Editing a minibinder for a Brocadiales nucleotidyltransferase domain protein

The target is a polymerase beta nucleotidyltransferase domain-containing protein from Candidatus Brocadiales.

Target sequence: MEKSDHTEKQFEMQKIRAAYQRKDAAREKLRKKTLKEACNILRKLSEGVQFEAAYIFGSVLEMNRFSEHSDVDIAFLGLDRDELFYVTSFISGKIGRDVNIIHLEDISFKDKILMEGFQWKKE

Starting binder: SKREIKIAREKMDEKNELADILLEEYEAQDSPEKDKIIRRQYSQAHNRWMYFYVRLQRLKAAAQ

All structures and binding effects described here come from computer prediction, not laboratory measurement.

1. The first design puts aspartate in place of Glu33 and isoleucine in place of Tyr42, both in the binder's second helix. Glu33 has no steady partner, while Tyr42 rests against the target's Phe11, Met13 and Ile16. The pair is predicted to strengthen binding, and both edits carry forward. Ile42 meets target Ile16 and Tyr20, and the binder's Asp30 gains a hydrogen bond to the backbone of target Glu68. Asp33 makes no lasting contact here. A compact branched side chain may suit this hydrophobic patch, though neither edit is tested alone.

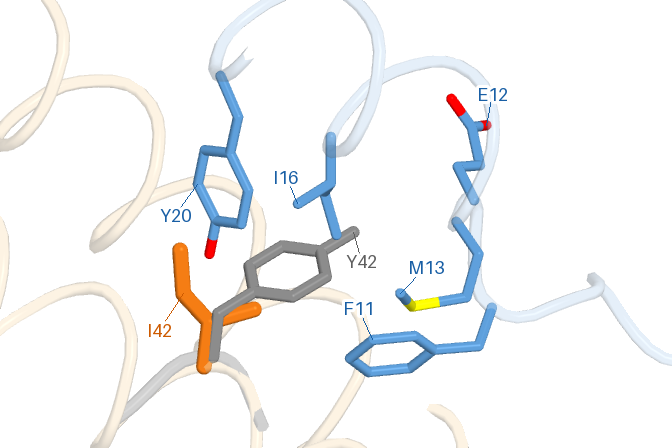
Isoleucine (orange) in place of Tyr42 (gray), with target Phe11, Met13, Ile16 and Tyr20 in blue. Each close-up shows one of several predicted models, with close polar atoms joined by dashes; the text goes by what most predictions agree on, which may be fewer bonds.

2. Next come proline in place of Arg39 and alanine in place of Ile42. Both old residues touch target Tyr20; Arg39 also forms a salt bridge with target Asp24, and Ile42 reaches target Ile16. Adding these edits should make binding much weaker. No reliable arrangement of the complex emerges. Proline probably disturbs the second helix, and alanine offers less hydrophobic surface.

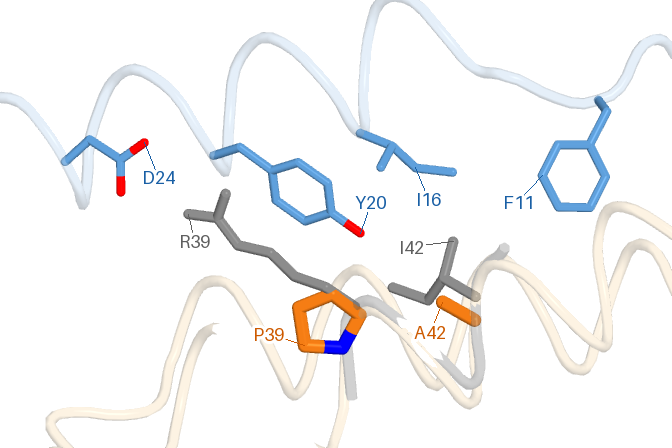
Proline in place of Arg39 and alanine in place of Ile42, overlaid on the earlier pose beside target Ile16, Tyr20 and Asp24.

3. This design has proline in place of Arg9, phenylalanine in place of Ile42 and asparagine in place of His46. On the target, Arg9 pairs with Glu8, Ile42 touches Ile16 and Tyr20, and His46 touches Phe11 and Met13. The binder bearing these edits is expected to stick far worse than the best design so far. Its position is uncertain, but a proline in the first helix or a reshaped hydrophobic face could be responsible.

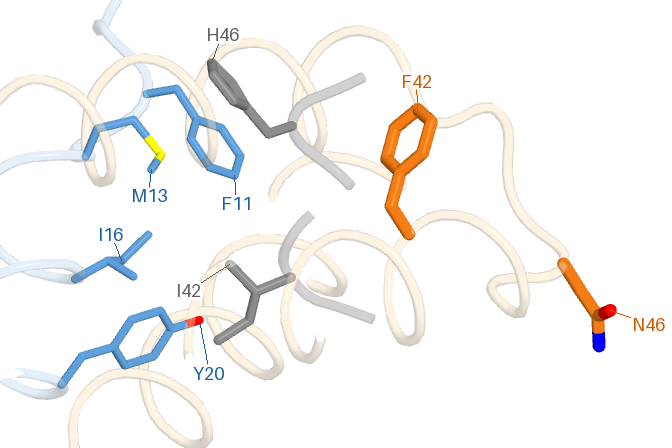
Phenylalanine in place of Ile42 and asparagine in place of His46, overlaid on the earlier pose near target Phe11, Met13, Ile16 and Tyr20.

4. Tryptophan goes in place of both Gln29 and Arg39, and leucine in place of Ala45. Gln29, in the binder's loop, hydrogen-bonds through its backbone to target Lys23. Arg39 contacts target Tyr20 and Asp24, and Ala45 sits against target Phe11. With these edits applied, predicted binding is sharply reduced. The new contacts cannot be trusted, though three larger side chains may crowd the interface.

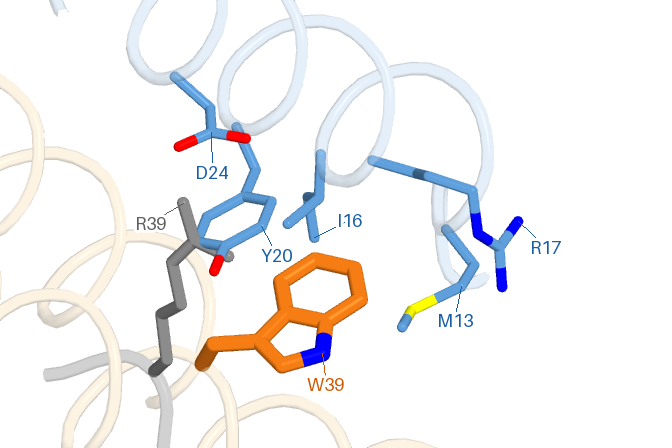
Tryptophan in place of Arg39, near target Ile16, Arg17, Tyr20 and Asp24.

5. Here the edits are tryptophan in place of Asp20, which pairs with target Lys9, and threonine in place of Trp49, which lies against target Gln10 and Phe11. They yield a binder modelled to grip far less firmly than the best design so far. Trp20 finds target Glu12 and Lys15, but Thr49 has no steady partner, and the first helix loses contacts with target Glu8 and Lys9. The new ring apparently cannot make up for those losses.

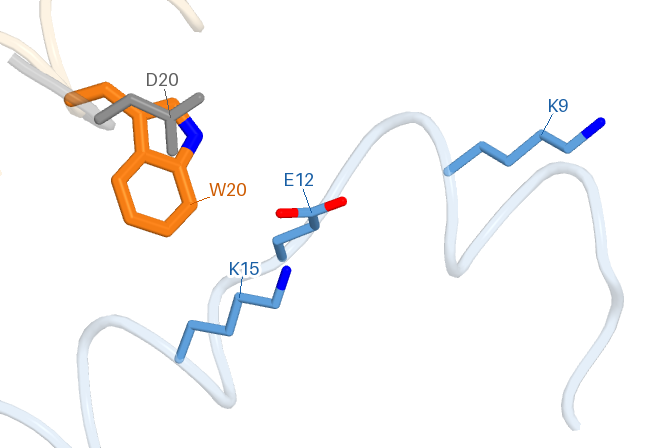
Tryptophan in place of Asp20, with target Lys9, Glu12 and Lys15.

6. This design tries tyrosine in place of Arg9, asparagine in place of Asp30 and leucine in place of His46. On the target, Arg9 pairs with Glu8, Asp30 holds Arg27 and the backbone of Glu68, and His46 meets Phe11 and Met13. The combination greatly weakens computed binding. The binder has no dependable placement, perhaps because two salt-bridging residues lose their charge.

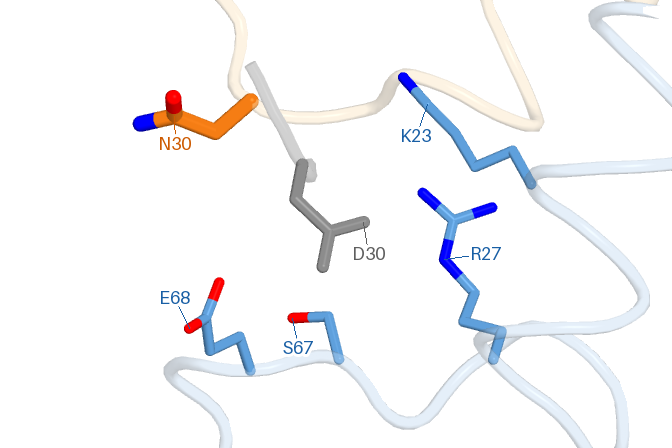
Asparagine in place of Asp30, superimposed on the earlier pose with target Lys23, Arg27, Ser67 and Glu68.

7. Now lysine goes in place of Leu23, methionine in place of Arg39 and arginine in place of Leu56. Leu23 nestles against target Lys15 and Ile16, Arg39 against target Tyr20 and Asp24, and Leu56 against target Glu8. Adding these edits should make binding far weaker. The geometry is unresolved, but a positive charge beside target Lys15 and the loss of a partner for target Asp24 are plausible costs.

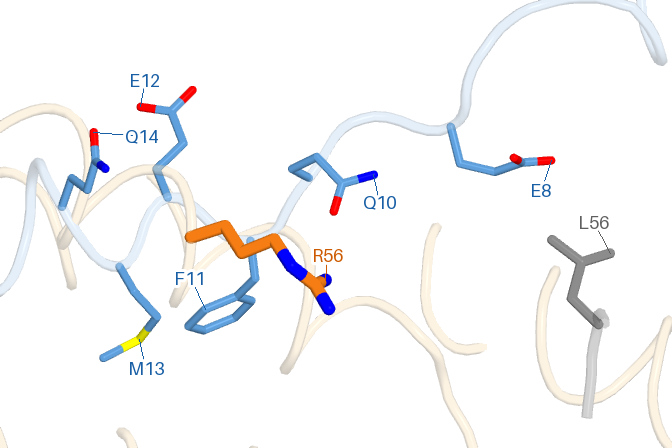
Arginine in place of Leu56, overlaid on the earlier pose near target Glu8, Gln10 and Phe11.

8. Two edits fall in the first helix: glycine in place of Asn16 and asparagine in place of Asp20. Both old residues hold target Lys9, Asn16 by a hydrogen bond to its backbone and Asp20 by a salt bridge. This binder is predicted to stick worse than the best design so far. It shifts, with Gly16 grazing target Glu12 and Asn20 hydrogen-bonding to target Lys15. The second helix picks up target Lys9 and Asp5, while the first loses contacts with target Glu8 and Phe11. The original pair may keep this target loop aligned.

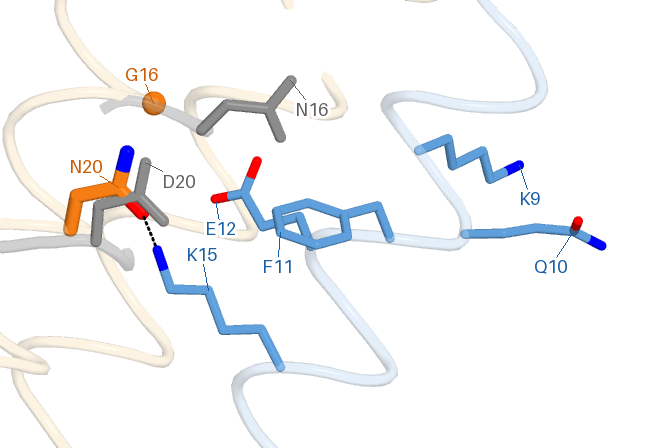
Glycine in place of Asn16 and asparagine in place of Asp20, with target Lys9, Glu12 and Lys15.

9. This design carries asparagine in place of Leu23, lysine in place of Trp49 and methionine in place of Lys60. On the target, Leu23 touches Lys15 and Ile16, Trp49 covers Gln10 and Phe11, and Lys60 pairs with Glu8. With these edits applied, binding is expected to be much reduced. No convincing complex forms in the prediction, possibly because two hydrophobic side chains and a salt bridge go at once.

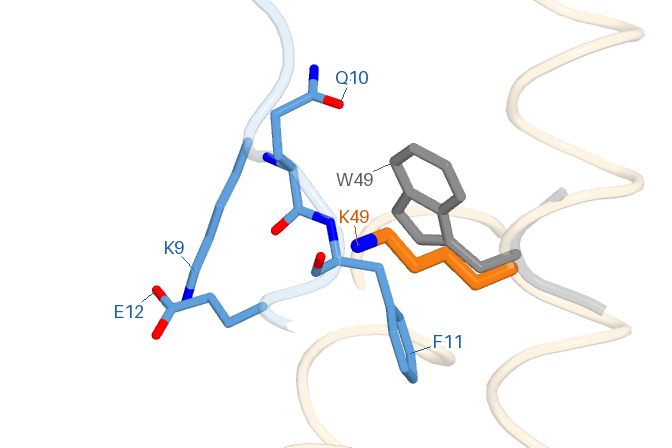
Lysine in place of Trp49, superimposed on the earlier pose beside target Gln10 and Phe11.

10. The first helix receives tyrosine in place of Met12, histidine in place of Asn16 and isoleucine in place of Leu23. Met12 touches target Glu8, Asn16 holds target Lys9, and Leu23 meets target Lys15 and Ile16. The resulting binder is computed to grip far less firmly than the best design so far. Where it sits is unclear, although the two new rings may fit poorly against the target's loop.

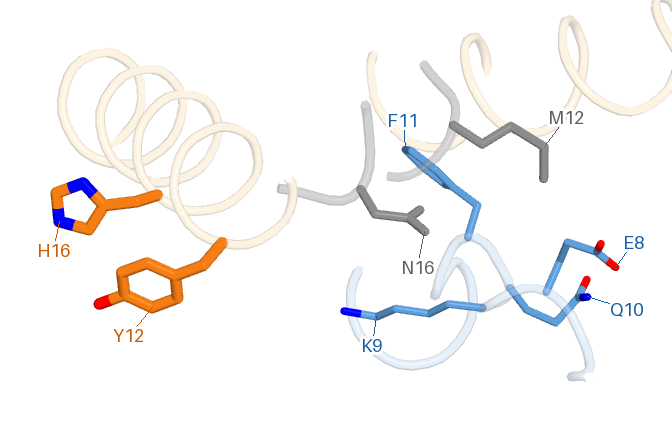
Tyrosine in place of Met12 and histidine in place of Asn16, overlaid on the earlier pose with target Glu8 and Lys9.

11. Glutamate goes in place of both Arg39 and Lys60, and glycine in place of Ala45. The two basic residues pair with target Asp24 and Glu8 respectively, and Ala45 touches target Phe11. These edits are predicted to weaken binding severely. There is no trustworthy structure to inspect, but both charge reversals would turn attraction into repulsion, and glycine may loosen the helix.

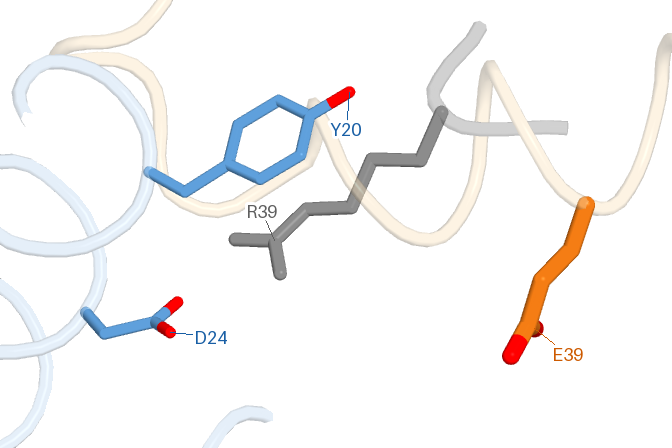
Glutamate in place of Arg39, overlaid on the earlier pose beside target Tyr20 and Asp24.

12. Next are leucine in place of the binder's Lys15, serine in place of Gln29 and glutamate in place of Lys36. Lys15 only brushes target Phe11, Gln29 bonds through its backbone to target Lys23, and Lys36 has no steady partner. Adding these edits should make binding tighter, and all three carry forward. Their own contacts stay the same, but the binder's Asp30 gains hydrogen bonds to the backbone and side chain of target His69. The benefit may be indirect, through a better seated loop, and cannot be assigned to one edit.

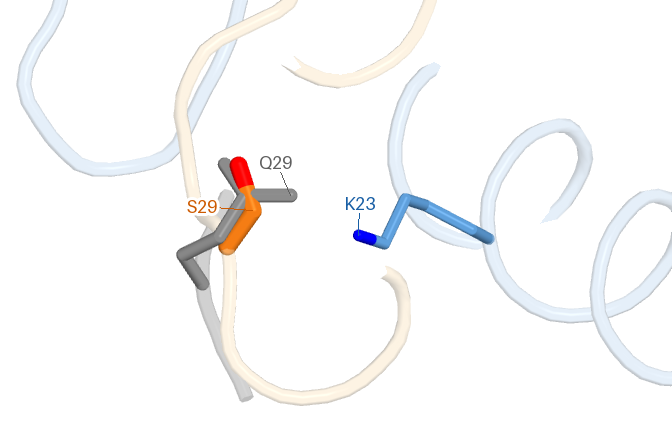
Serine in place of Gln29, beside target Lys23.

13. This design puts glutamine in place of His46 and leucine in place of Trp49. Both old rings touch target Phe11, with His46 also reaching target Met13 and Trp49 target Gln10. The binder bearing these edits is modelled to stick worse than the best design so far. It shifts, Gln46 meets target Ile16, and Leu49 finds no lasting contact. The binder's Ala19 and Ala45 also lose target Phe11, suggesting that one or both rings help hold that residue in place.

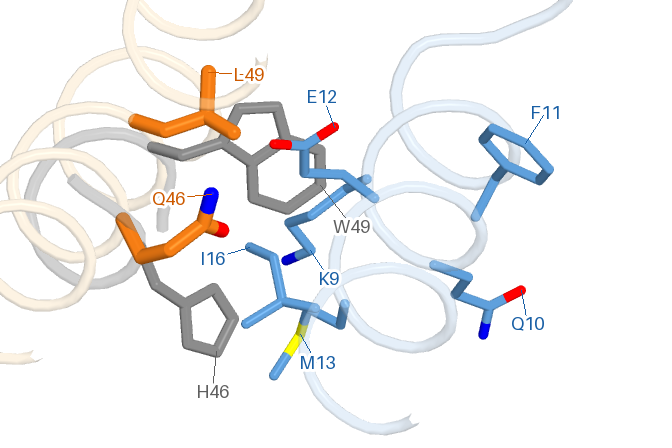
Glutamine in place of His46 and leucine in place of Trp49, with target Gln10, Phe11, Met13 and Ile16.

14. Here glutamine goes in place of Asp35, which forms salt bridges with target Lys23 and Arg27, and tyrosine in place of Lys60, which pairs with target Glu8. With both applied, predicted binding is reduced. Gln35 hydrogen-bonds to target Arg27, while Tyr60 touches target His6 and hydrogen-bonds to target Glu8. The binder's Asp30 loses hydrogen bonds to target Ser67 and the His69 backbone. Neutral contacts seem to be poor substitutes for the charge pairs.

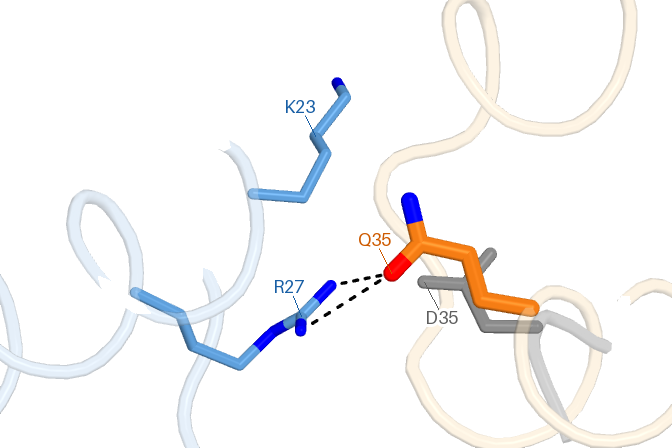
Glutamine in place of Asp35, with target Lys23 and Arg27.

15. The edits are isoleucine in place of Leu23 and arginine in place of Asp30. Leu23 touches target Lys15 and Ile16, while Asp30 links target Arg27, Ser67, Glu68 and His69. The pair yields a binder expected to grip less firmly than the best design so far. Ile23 keeps the same partners. Arg30 pairs with target Glu68 and bonds through its backbone to target His69, but gives up the rest of the aspartate's network, which is the likelier cost.

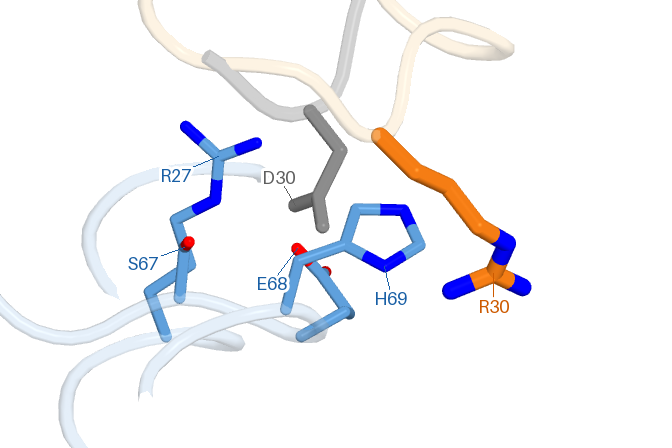
Arginine in place of Asp30, with target Arg27, Ser67, Glu68 and His69.

16. This design has aspartate in place of Glu27 and methionine in place of Arg39. Glu27 touches target Ala19 and pairs with target Arg22, and Arg39 touches target Tyr20 and pairs with target Asp24. Together the edits weaken computed binding. The shorter Asp27 scarcely reaches the target, and Met39 lies against target Ile16 and Tyr20, while the binder's Ile42 loses that tyrosine. Losing both salt bridges probably outweighs the new packing.

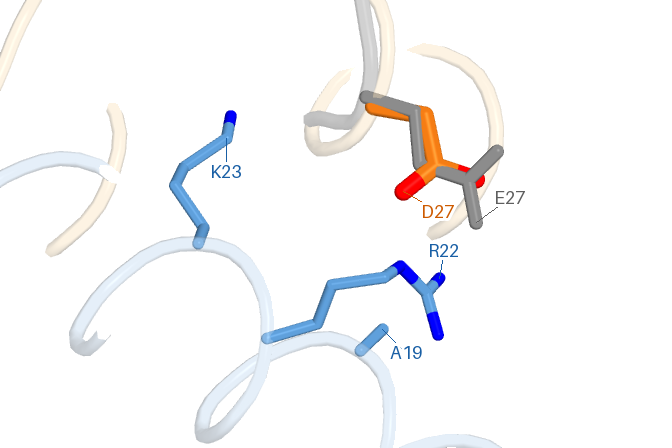
Aspartate in place of Glu27, with target Ala19, Arg22 and Lys23.

The best design overall is design 12, which carries Leu15, Ser29, Asp33, Glu36 and Ile42. It is predicted to bind far better than the starting binder, with moderate confidence in the modelled interface.

Final binder: SKREIKIAREKMDELNELADILLEEYEASDSPDKDEIIRRQISQAHNRWMYFYVRLQRLKAAAQ

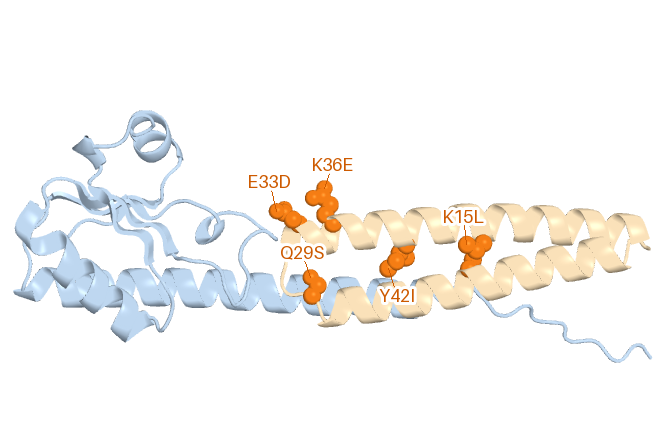
The whole final complex, with the target in pale blue, the binder in pale orange and side chains that differ from the start as orange spheres.

The predictions favor a snug, largely hydrophobic face against the target's Phe11, Met13, Ile16 and Tyr20. The binder supplies it with small alanines at 19 and 45, aliphatic side chains at 23 and 42, and rings at 46 and 49. Along the target's Glu8 and Lys9, they favor keeping the binder's Met12 and Leu56 for packing and Asn16 for its hydrogen bond.

Around that face, they favor complementary charges: Arg9 and Lys60 for target Glu8, Glu27 for target Arg22, Asp35 for target Lys23 and Arg27, and Arg39 for target Asp24. The binder's Asp30 ties target Arg27 to the loop from Ser67 to His69, and in the final model Asp33 pairs with target Arg65.

Because every design combines edits, advice on single positions is an inference. Still, the predictions argue against neutralizing or reversing the paired charges, putting proline or glycine in the helices, crowding small positions, and stripping the rings from around target Phe11.